The starting design is a 116-residue nanobody, modelled with its three binding loops (CDRs) against a largely helical patch of a YbgC/FadM family acyl-CoA thioesterase from Campylobacterota. The structures and binding outcomes here all come from computation, and none is an experimental measurement.

Target: MKIKIYYEDTDAGGVVYHTNYLKYCERARSELFFSRGLMPLGEDGSGFVVRSLKCDFLTPARLGDVLEVTTEISDTKRVSIRLKQSIYRCDIKIFEMDITLVFVKNSKPSKIPQKFLKIFDTL

Starting nanobody: QVQLVESGGGLVRTGGSLRLSCAASGSTLKYLDVKWYRQAPGLQREWIATILPDGSTKYASSVEGRFTGSRENEETVYLYLNNLEPEDTAVYYCEVFGLNTERTYWGQGTQVTVSS

Co-folded model of the target and the binder:
């Protein structure tokens, strides 16, 4: 998934504000569903929540840069999935993240629907 | 629900090329991953390519650089087979997983035969 950097993405120091990298990773996760005509939400209001993440900011991005977000499965369990997401500028990794998502229904961990597991299997 | 029909197979000489098609009826391929498999006589079915909804592609190492997948429209995808060798002789299948039905659908296959 490609993302172009605009003024709104940058901070007072002229670089992408670090929290925006998390937003770009979220957009990439959502696009796995949108590209398949699905919402990342269950019809009953269920959905994924972020349980934990660890990330490294390796080198800054700037106004006009074009970034690429990649997503990989690290592990899949009945109610949770771990992903590795990386952001590149011209084949140089600038950000990486390990993230754990839990599927919840009525505020409780619940089994990930098969159709969502199938989408992740394409990674 | 989803019916898949492969076509474009045939007899071709070593070094030749073919274009296979996978056509859907009763549904669209727009939102589905389309996978290509092949099965040589006496062997297990082998995954060779995946065409994702955004048009990006993945290939098995045995065919990478020689085979190219693409989407023609919302009902048809192609697999271009270039620089064919006798070892590519197989029945070629397309496969989708219906996200709403949670079922796997296969075409009947198309025969590719590569002669020396």
């Amino acid at each position: 998934m490609k993302i172009k950097i605009y003024y709104e993405d940058t901070d007072a120091g002229g670089v992408v504000y670090h929290t925006n990298y998390l937003k770009y990773c979220e957009r990439a996760r959502s696009e796995l569903f949108f590209s398949r005509g699905l919402m990342p939400l269950g019809e009953d209001g269920s959905g994924f929540v972020v349980r934990s993440l660890k990330c490294d900011f390796l080198t800054p991005a700037r106004l006009g840069d074009v970034l690429e977000v990649t997503t990989e499965i690290s592990d899949t369990k009945r109610v949770s999935i771990r992903l590795k997401q990386s952001i590149y500028r011209c084949d140089i990794k600038i950000f990486e993240m390990d993230i754990t998502l839990v599927f919840v229904k009525n505020s409780k961990p619940s089994k990930i629907p098969q159709k969502f597991l199938k989408i992740f299997d394409t990674l | 629900q989803v019916q898949l029909v492969e076509s474009g197979g045939g007899l071709v000489r070593t070094g030749g090329s073919l274009r296979l098609s996978c056509a859907a009826s009763g549904s669209t391929l727009k939102y589905l991953d389309v996978k290509w498999y092949r099965q040589a006589p006496g062997l297990q079915r082998e995954w060779i390519a995946t065409i994702l909804p955004d048009g990006s592609t993945k290939y098995a190492s045995s065919v990478e650089g020689r085979f190219t997948g693409s989407r023609e429209n919302e009902e048809t995808v192609y697999l271009y087979l270039n620089n064919l060798e006798p070892e590519d002789t197989a029945v070629y299948y397309c496969e989708v997983f219906g996200l709403n039905t949670e079922r796997t659908y296969w075409g009947q296959g198309t025969q590719v035969t590569v002669s020396s």

Residues are numbered sequentially along each chain, not by an antibody scheme. The target's R36 is a focus of the interface: nanobody D33 in CDR1 forms a salt bridge with it, while Y31 in CDR1, P53 in CDR2 and L99 in CDR3 rest against it. Y31 also meets target G37, and D33 meets target T122. Nanobody K58 in CDR2 hydrogen-bonds to the backbone of target T122 and L123, and F97 in CDR3 lies against target K118.

Each mutation is made in the nanobody and judged against the template, meaning the best design so far.

## Mutant 1: K58L

With K58L in CDR2, the modelled interaction gets weaker. Lysine donates hydrogen bonds to the backbone of target T122 and L123, which leucine's hydrocarbon side chain cannot do. The mutant has no reliable placement on the target, plausibly for lack of this anchor, and the template is unchanged.

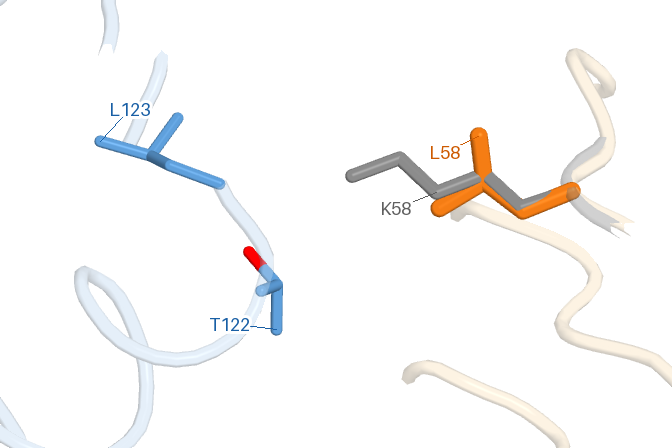
K58L overlaid on the template's pose near target T122 and L123, with the old side chain gray, the new one orange and target residues blue. Here and below, any dashes link polar atoms that lie close in one sampled model; a bond that most other predictions lack is treated as absent in the text.

## Mutant 2: E102K

E102K, in CDR3, underperforms in silico and is set aside. The glutamate only grazes target Q114 and K115, yet with lysine the binding position becomes uncertain. Reversing the charge beside K115 may turn an attraction into a repulsion.

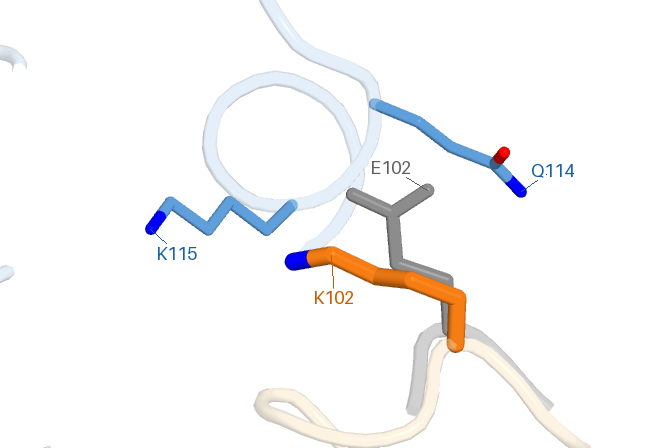
E102K overlaid on the template's pose beside target Q114 and K115.

## Mutant 3: K30S

The CDR1 mutation K30S weakens the modelled interaction, so lysine stays. K30 has no consistent contact with the target, yet the serine mutant cannot be placed with confidence. The contacts do not explain this result.

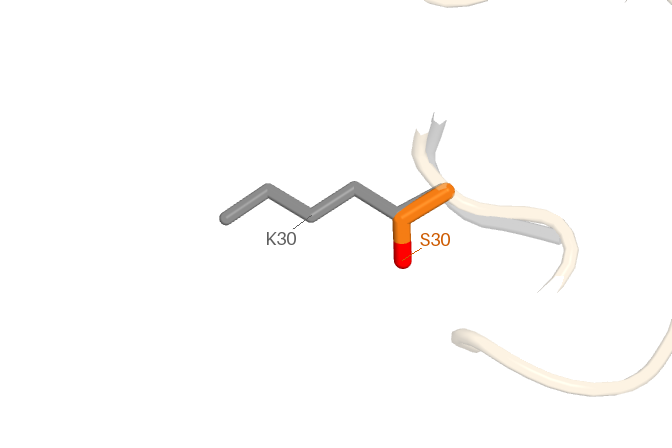
K30S, with no target residue near enough to be drawn.

## Mutant 4: F97Y

F97Y performs about as well as the template in silico and is not adopted. Tyrosine lies against target K118 just as phenylalanine does. Either ring offers a flat face to the lysine's hydrocarbon stem, and the added hydroxyl brings no evident benefit.

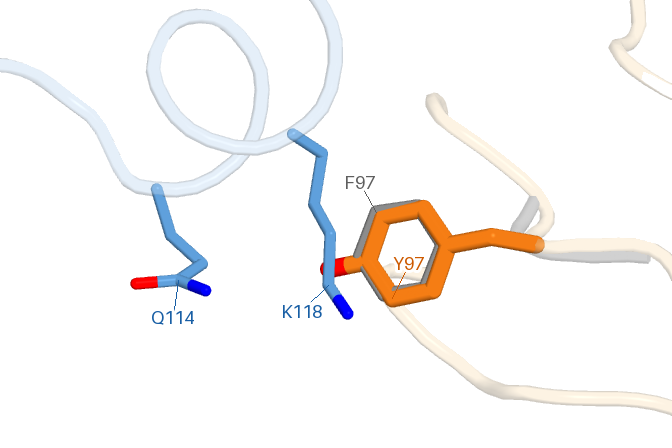
F97Y with target Q114 and K118.

## Mutant 5: E102N

The modelled interaction gets weaker with E102N, and the template stands. Glutamate's light contact with target Q114 and K115 gives way to an uncertain pose. Asparagine is neutral, so repulsion cannot account for both mutants at this position; losing glutamate's negative charge or its reach could.

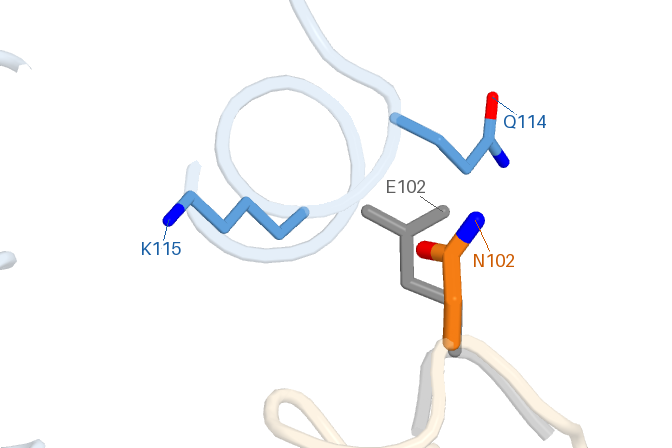
E102N beside target Q114 and K115.

## Mutant 6: Y31A

Y31A underperforms the template in silico and is dropped. The tyrosine covers target R36 and G37, where a helix gives way to a loop. Alanine's methyl group is probably too small to cover that surface, and no dependable pose emerges.

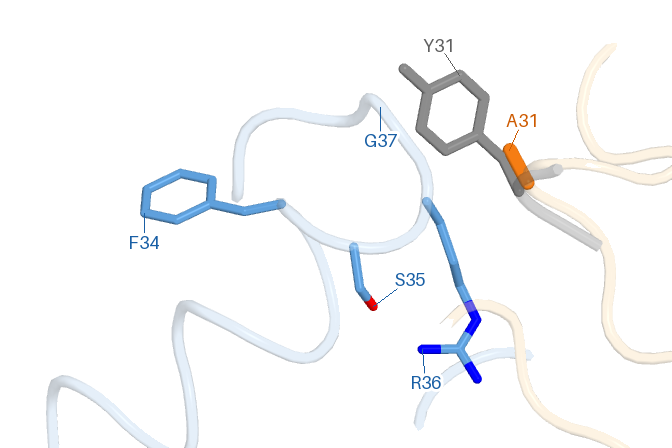
Y31A beside target F34, S35, R36 and G37.

## Mutant 7: P53V

With P53V in CDR2, the modelled interaction gets much stronger, and this mutant becomes the template. Proline meets only target R36, whereas valine meets both S35 and R36. Its branched side chain may fit the helix end better, and removing proline's ring may let CDR2 settle differently.

The effects extend beyond the mutated residue. Nanobody L52 gains contact with target T122 as D33 loses it, and nanobody L99 reaches target L38. The improvement may therefore reflect a small reseating of the whole interface.

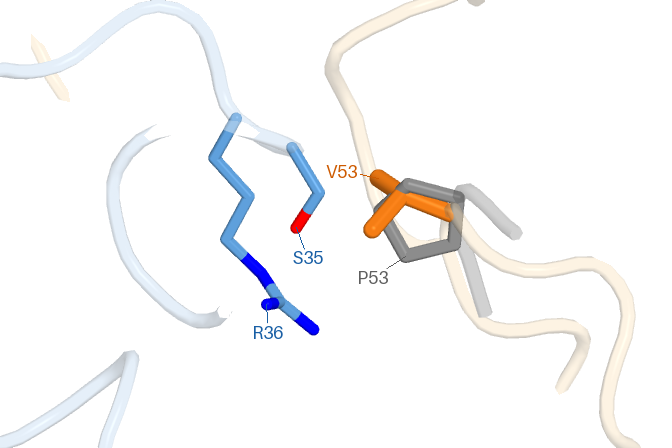
P53V with target S35 and R36.

## Mutant 8: F97V

F97V underperforms by a wide margin in silico, so phenylalanine is kept. In the new template its ring lies against target Q114 and K118. Valine is also hydrophobic but is short and lacks a flat face, so it probably cannot span these residues. The mutant's position on the target is unresolved.

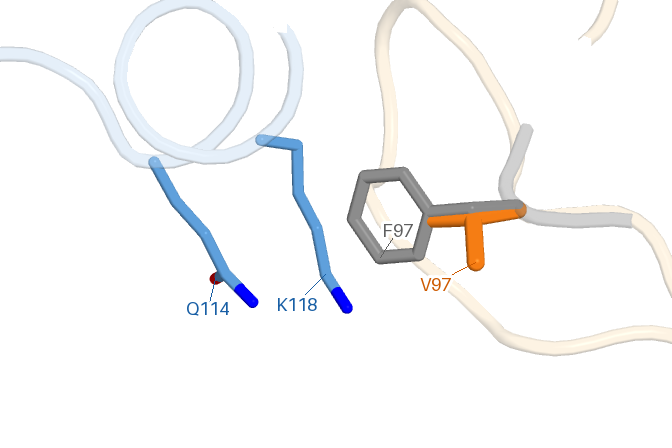
F97V overlaid on the template's pose near target Q114 and K118.

## Mutant 9: D33E

D33E makes the modelled interaction much weaker and is rejected. Aspartate forms the salt bridge to target R36; glutamate retains the charge, yet yields no trustworthy pose. One extra methylene may push the carboxylate out of position, suggesting that this pairing depends on geometry as well as charge.

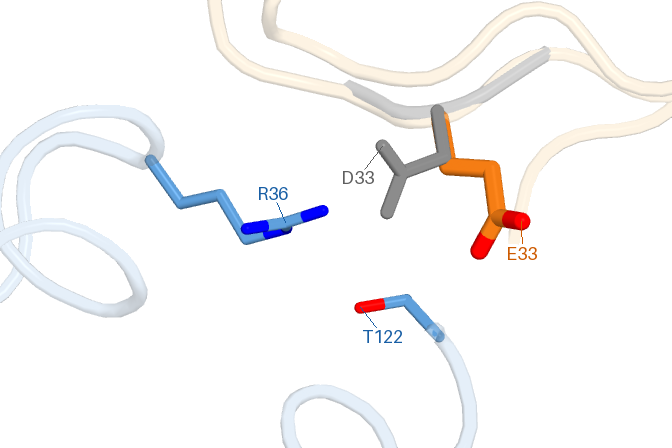
D33E overlaid on the template's pose near target R36 and T122.

## Mutant 10: K58V

K58V falls far short of the template in silico and is discarded. Here lysine hydrogen-bonds to the backbone of target T122. Like leucine before it, valine has no side-chain donor and leaves the pose uncertain, which supports a need for a polar group with enough reach.

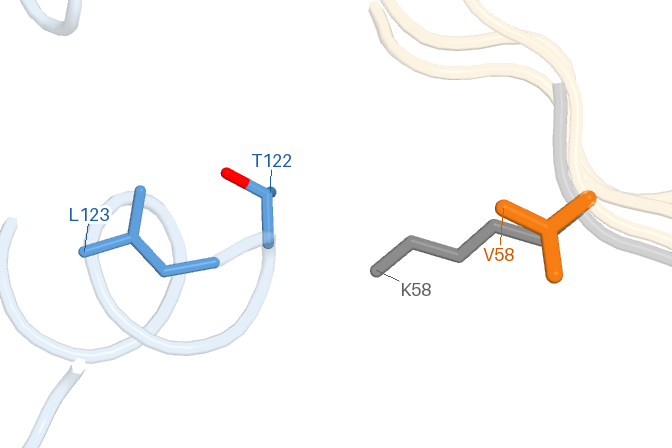
K58V overlaid on the template's pose near target T122 and L123.

## Mutant 11: L99F

L99F in CDR3 leaves the modelled interaction essentially unchanged, and the template remains. Leucine contacts target R36, L38, K115 and I119; phenylalanine keeps R36, L38 and I119 but trades K115 for K118. Meanwhile, nanobody F97 loses target Q114, and E102 loses the hydrogen bond it makes in this template to the backbone of target K115. Gains and losses appear to cancel.

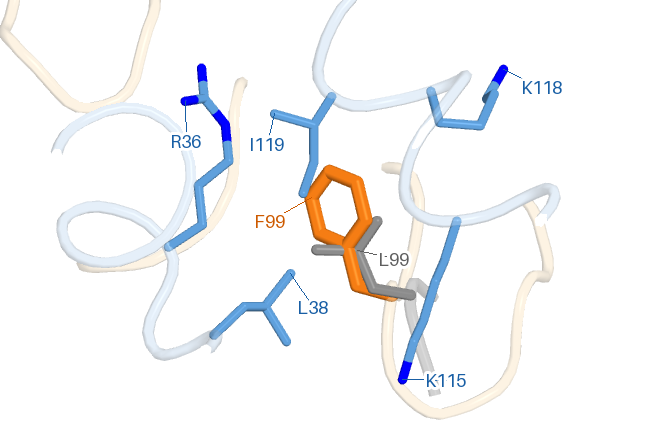
L99F among target R36, L38, K115, K118 and I119.

## Mutant 12: F97W

F97W greatly underperforms in silico and is not retained. Tryptophan still meets target K118 but contacts K115 in place of Q114. Nanobody L99 and E102 lose, respectively, their contact and backbone hydrogen bond with target K115. The larger ring system seems to gain its contact at the expense of its CDR3 neighbours.

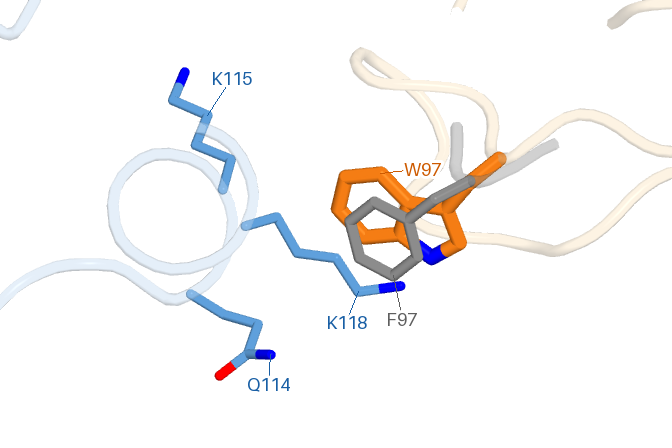
F97W with target Q114, K115 and K118.

## Mutant 13: N100F

The modelled interaction gets much weaker with N100F in CDR3, so asparagine stays. It only brushes target L38, and although phenylalanine might seem a good partner for a leucine, the mutant has no well-defined pose. Crowding or a change in loop shape is possible, but the contacts do not settle the cause.

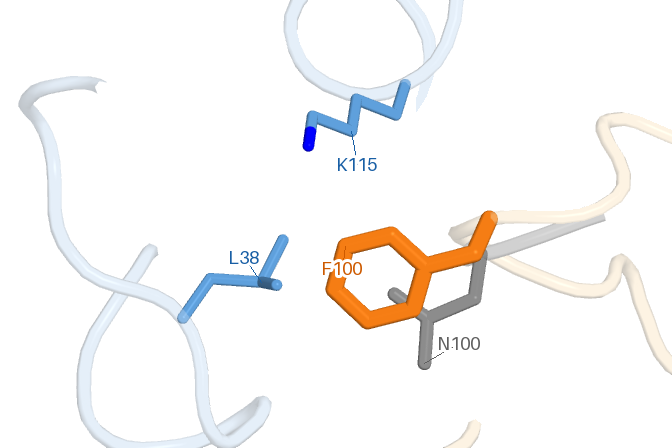
N100F overlaid on the template's pose near target L38 and K115.

## Mutant 14: E102M

E102M underperforms heavily in silico, leaving the template in place. Glutamate now rests against target K115 and hydrogen-bonds to its backbone. Methionine has similar length but no carboxylate, and its mutant cannot be placed reliably. Taken with lysine and asparagine, this suggests that the acidic group is what matters.

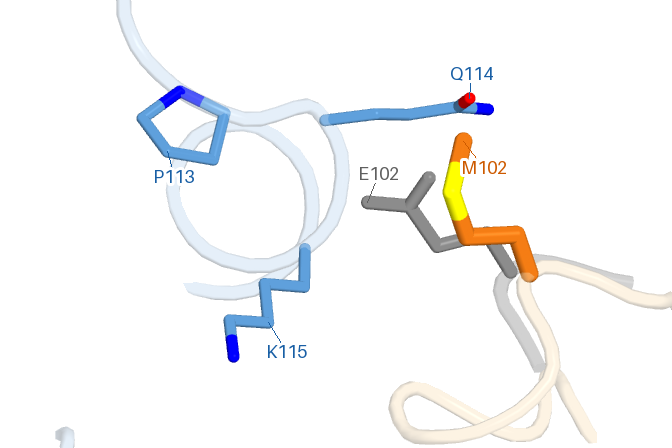
E102M overlaid on the template's pose near target P113, Q114 and K115.

## Mutant 15: L99Y

L99Y outperforms the template in silico and replaces it, carrying P53V along. Tyrosine preserves leucine's contacts with target R36, L38, K115 and I119 and adds K118. A ring suits this mix of hydrophobic side chains and long arginine and lysine stems.

Phenylalanine gives no such gain, however, and gives up target K115. The difference is tyrosine's hydroxyl, which may suit the charged surroundings or help orient the ring, although no specific hydrogen bond is evident.

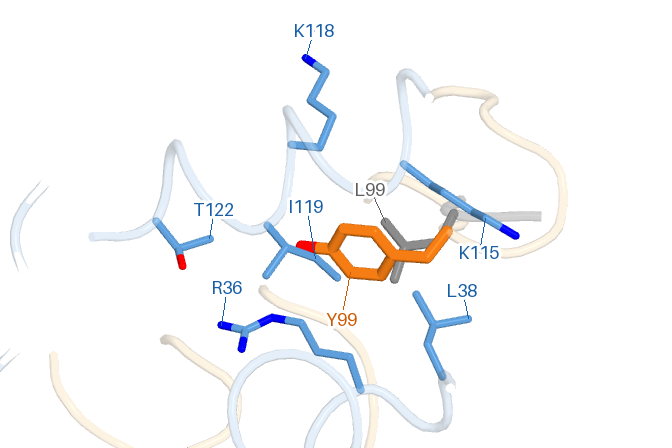
L99Y among target R36, L38, K115, K118, I119 and T122.

## Mutant 16: Y99S

With Y99S the modelled interaction gets much weaker, and tyrosine is retained. Serine has a hydroxyl too, but lacks the bulk to bridge from target R36 and L38 to K115, K118 and I119. The pose becomes uncertain, suggesting that a hydroxyl is of little use here without the ring beneath it.

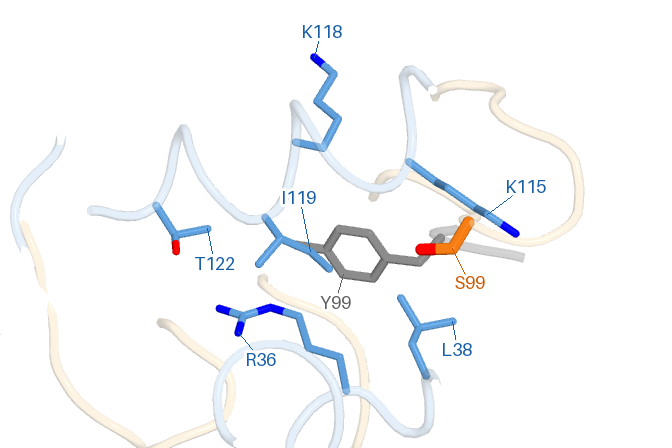
Y99S among target R36, L38, K115, K118, I119 and T122.

## Mutant 17: D33W

D33W severely underperforms in silico and is abandoned. Tryptophan cannot form aspartate's salt bridge with target R36, and no convincing pose is found. Together with D33E, this points to a site that needs a side chain both short and acidic.

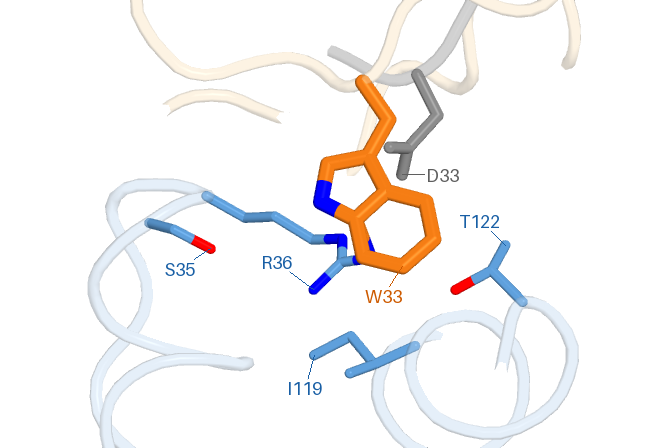
D33W with target S35, R36, I119 and T122.

## Mutant 18: F97H

F97H sharply weakens the modelled interaction, so the template holds. Phenylalanine's contacts with target Q114 and K118 give way to an unresolved pose. Histidine is aromatic but smaller and more polar. Across the variants at this position, a six-membered ring appears to fit best.

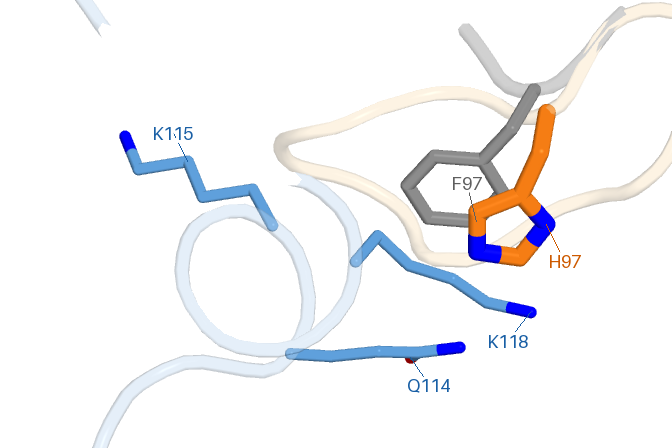
F97H overlaid on the template's pose near target Q114, K115 and K118.

## Mutant 19: Y31R

Y31R roughly matches the template in silico and is not carried forward. Arginine contacts target R36 and G37 as tyrosine does, despite sharing R36's positive charge. Given the earlier loss with alanine, this position seems to need surface coverage more than an aromatic ring.

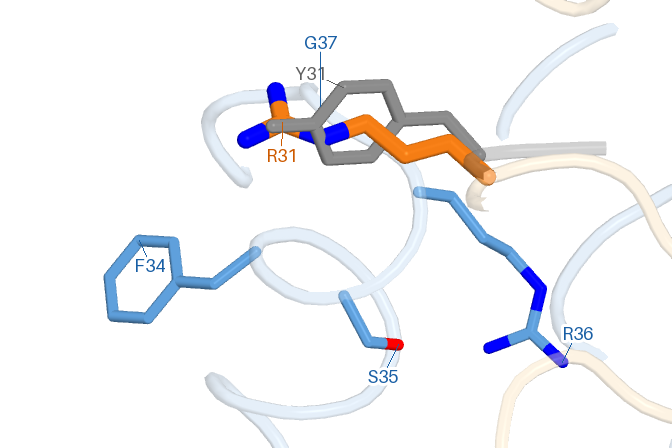
Y31R beside target F34, S35, R36 and G37.

## The resulting design

The best design is P53V/L99Y, whose modelled interaction is much stronger than that of the starting nanobody. Its predicted interface carries moderate confidence.

Final nanobody: QVQLVESGGGLVRTGGSLRLSCAASGSTLKYLDVKWYRQAPGLQREWIATILVDGSTKYASSVEGRFTGSRENEETVYLYLNNLEPEDTAVYYCEVFGYNTERTYWGQGTQVTVSS

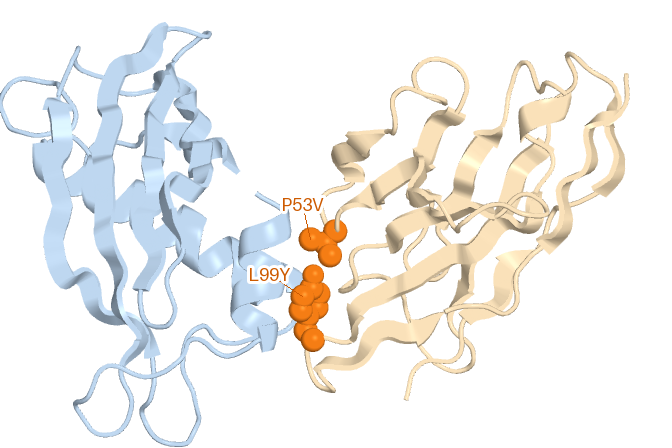
The final complex, with the target pale blue, the nanobody pale orange and the side chains changed from the start shown as orange spheres.

## What the target wants

Around target R36, the predictions favor a short acidic partner, nanobody D33, flanked by side chains that cover the surface. Valine at nanobody position 53 meets target S35 and R36, and a large residue at 31, tyrosine or arginine, covers R36 and G37. Nanobody Y99 links this region and target L38 to the helix bearing K115, K118 and I119.

Along that helix, they favor a six-membered aromatic ring at nanobody position 97, with the retained phenylalanine lying against target Q114 and K118. Polar groups secure the two ends. In the final design, nanobody E102 hydrogen-bonds to the backbone of target Q114 and K115, while K58 bonds to the backbone of target T122, which L52 also contacts.

The predictions argue against lengthening or replacing nanobody D33, removing the carboxylate at 102, putting aliphatic residues at 58, or using very small residues at 31 and 99. Valine, histidine and tryptophan are all disfavored at 97. Even residues with little visible contact deserve caution, since K30S and N100F both weaken the modelled interaction.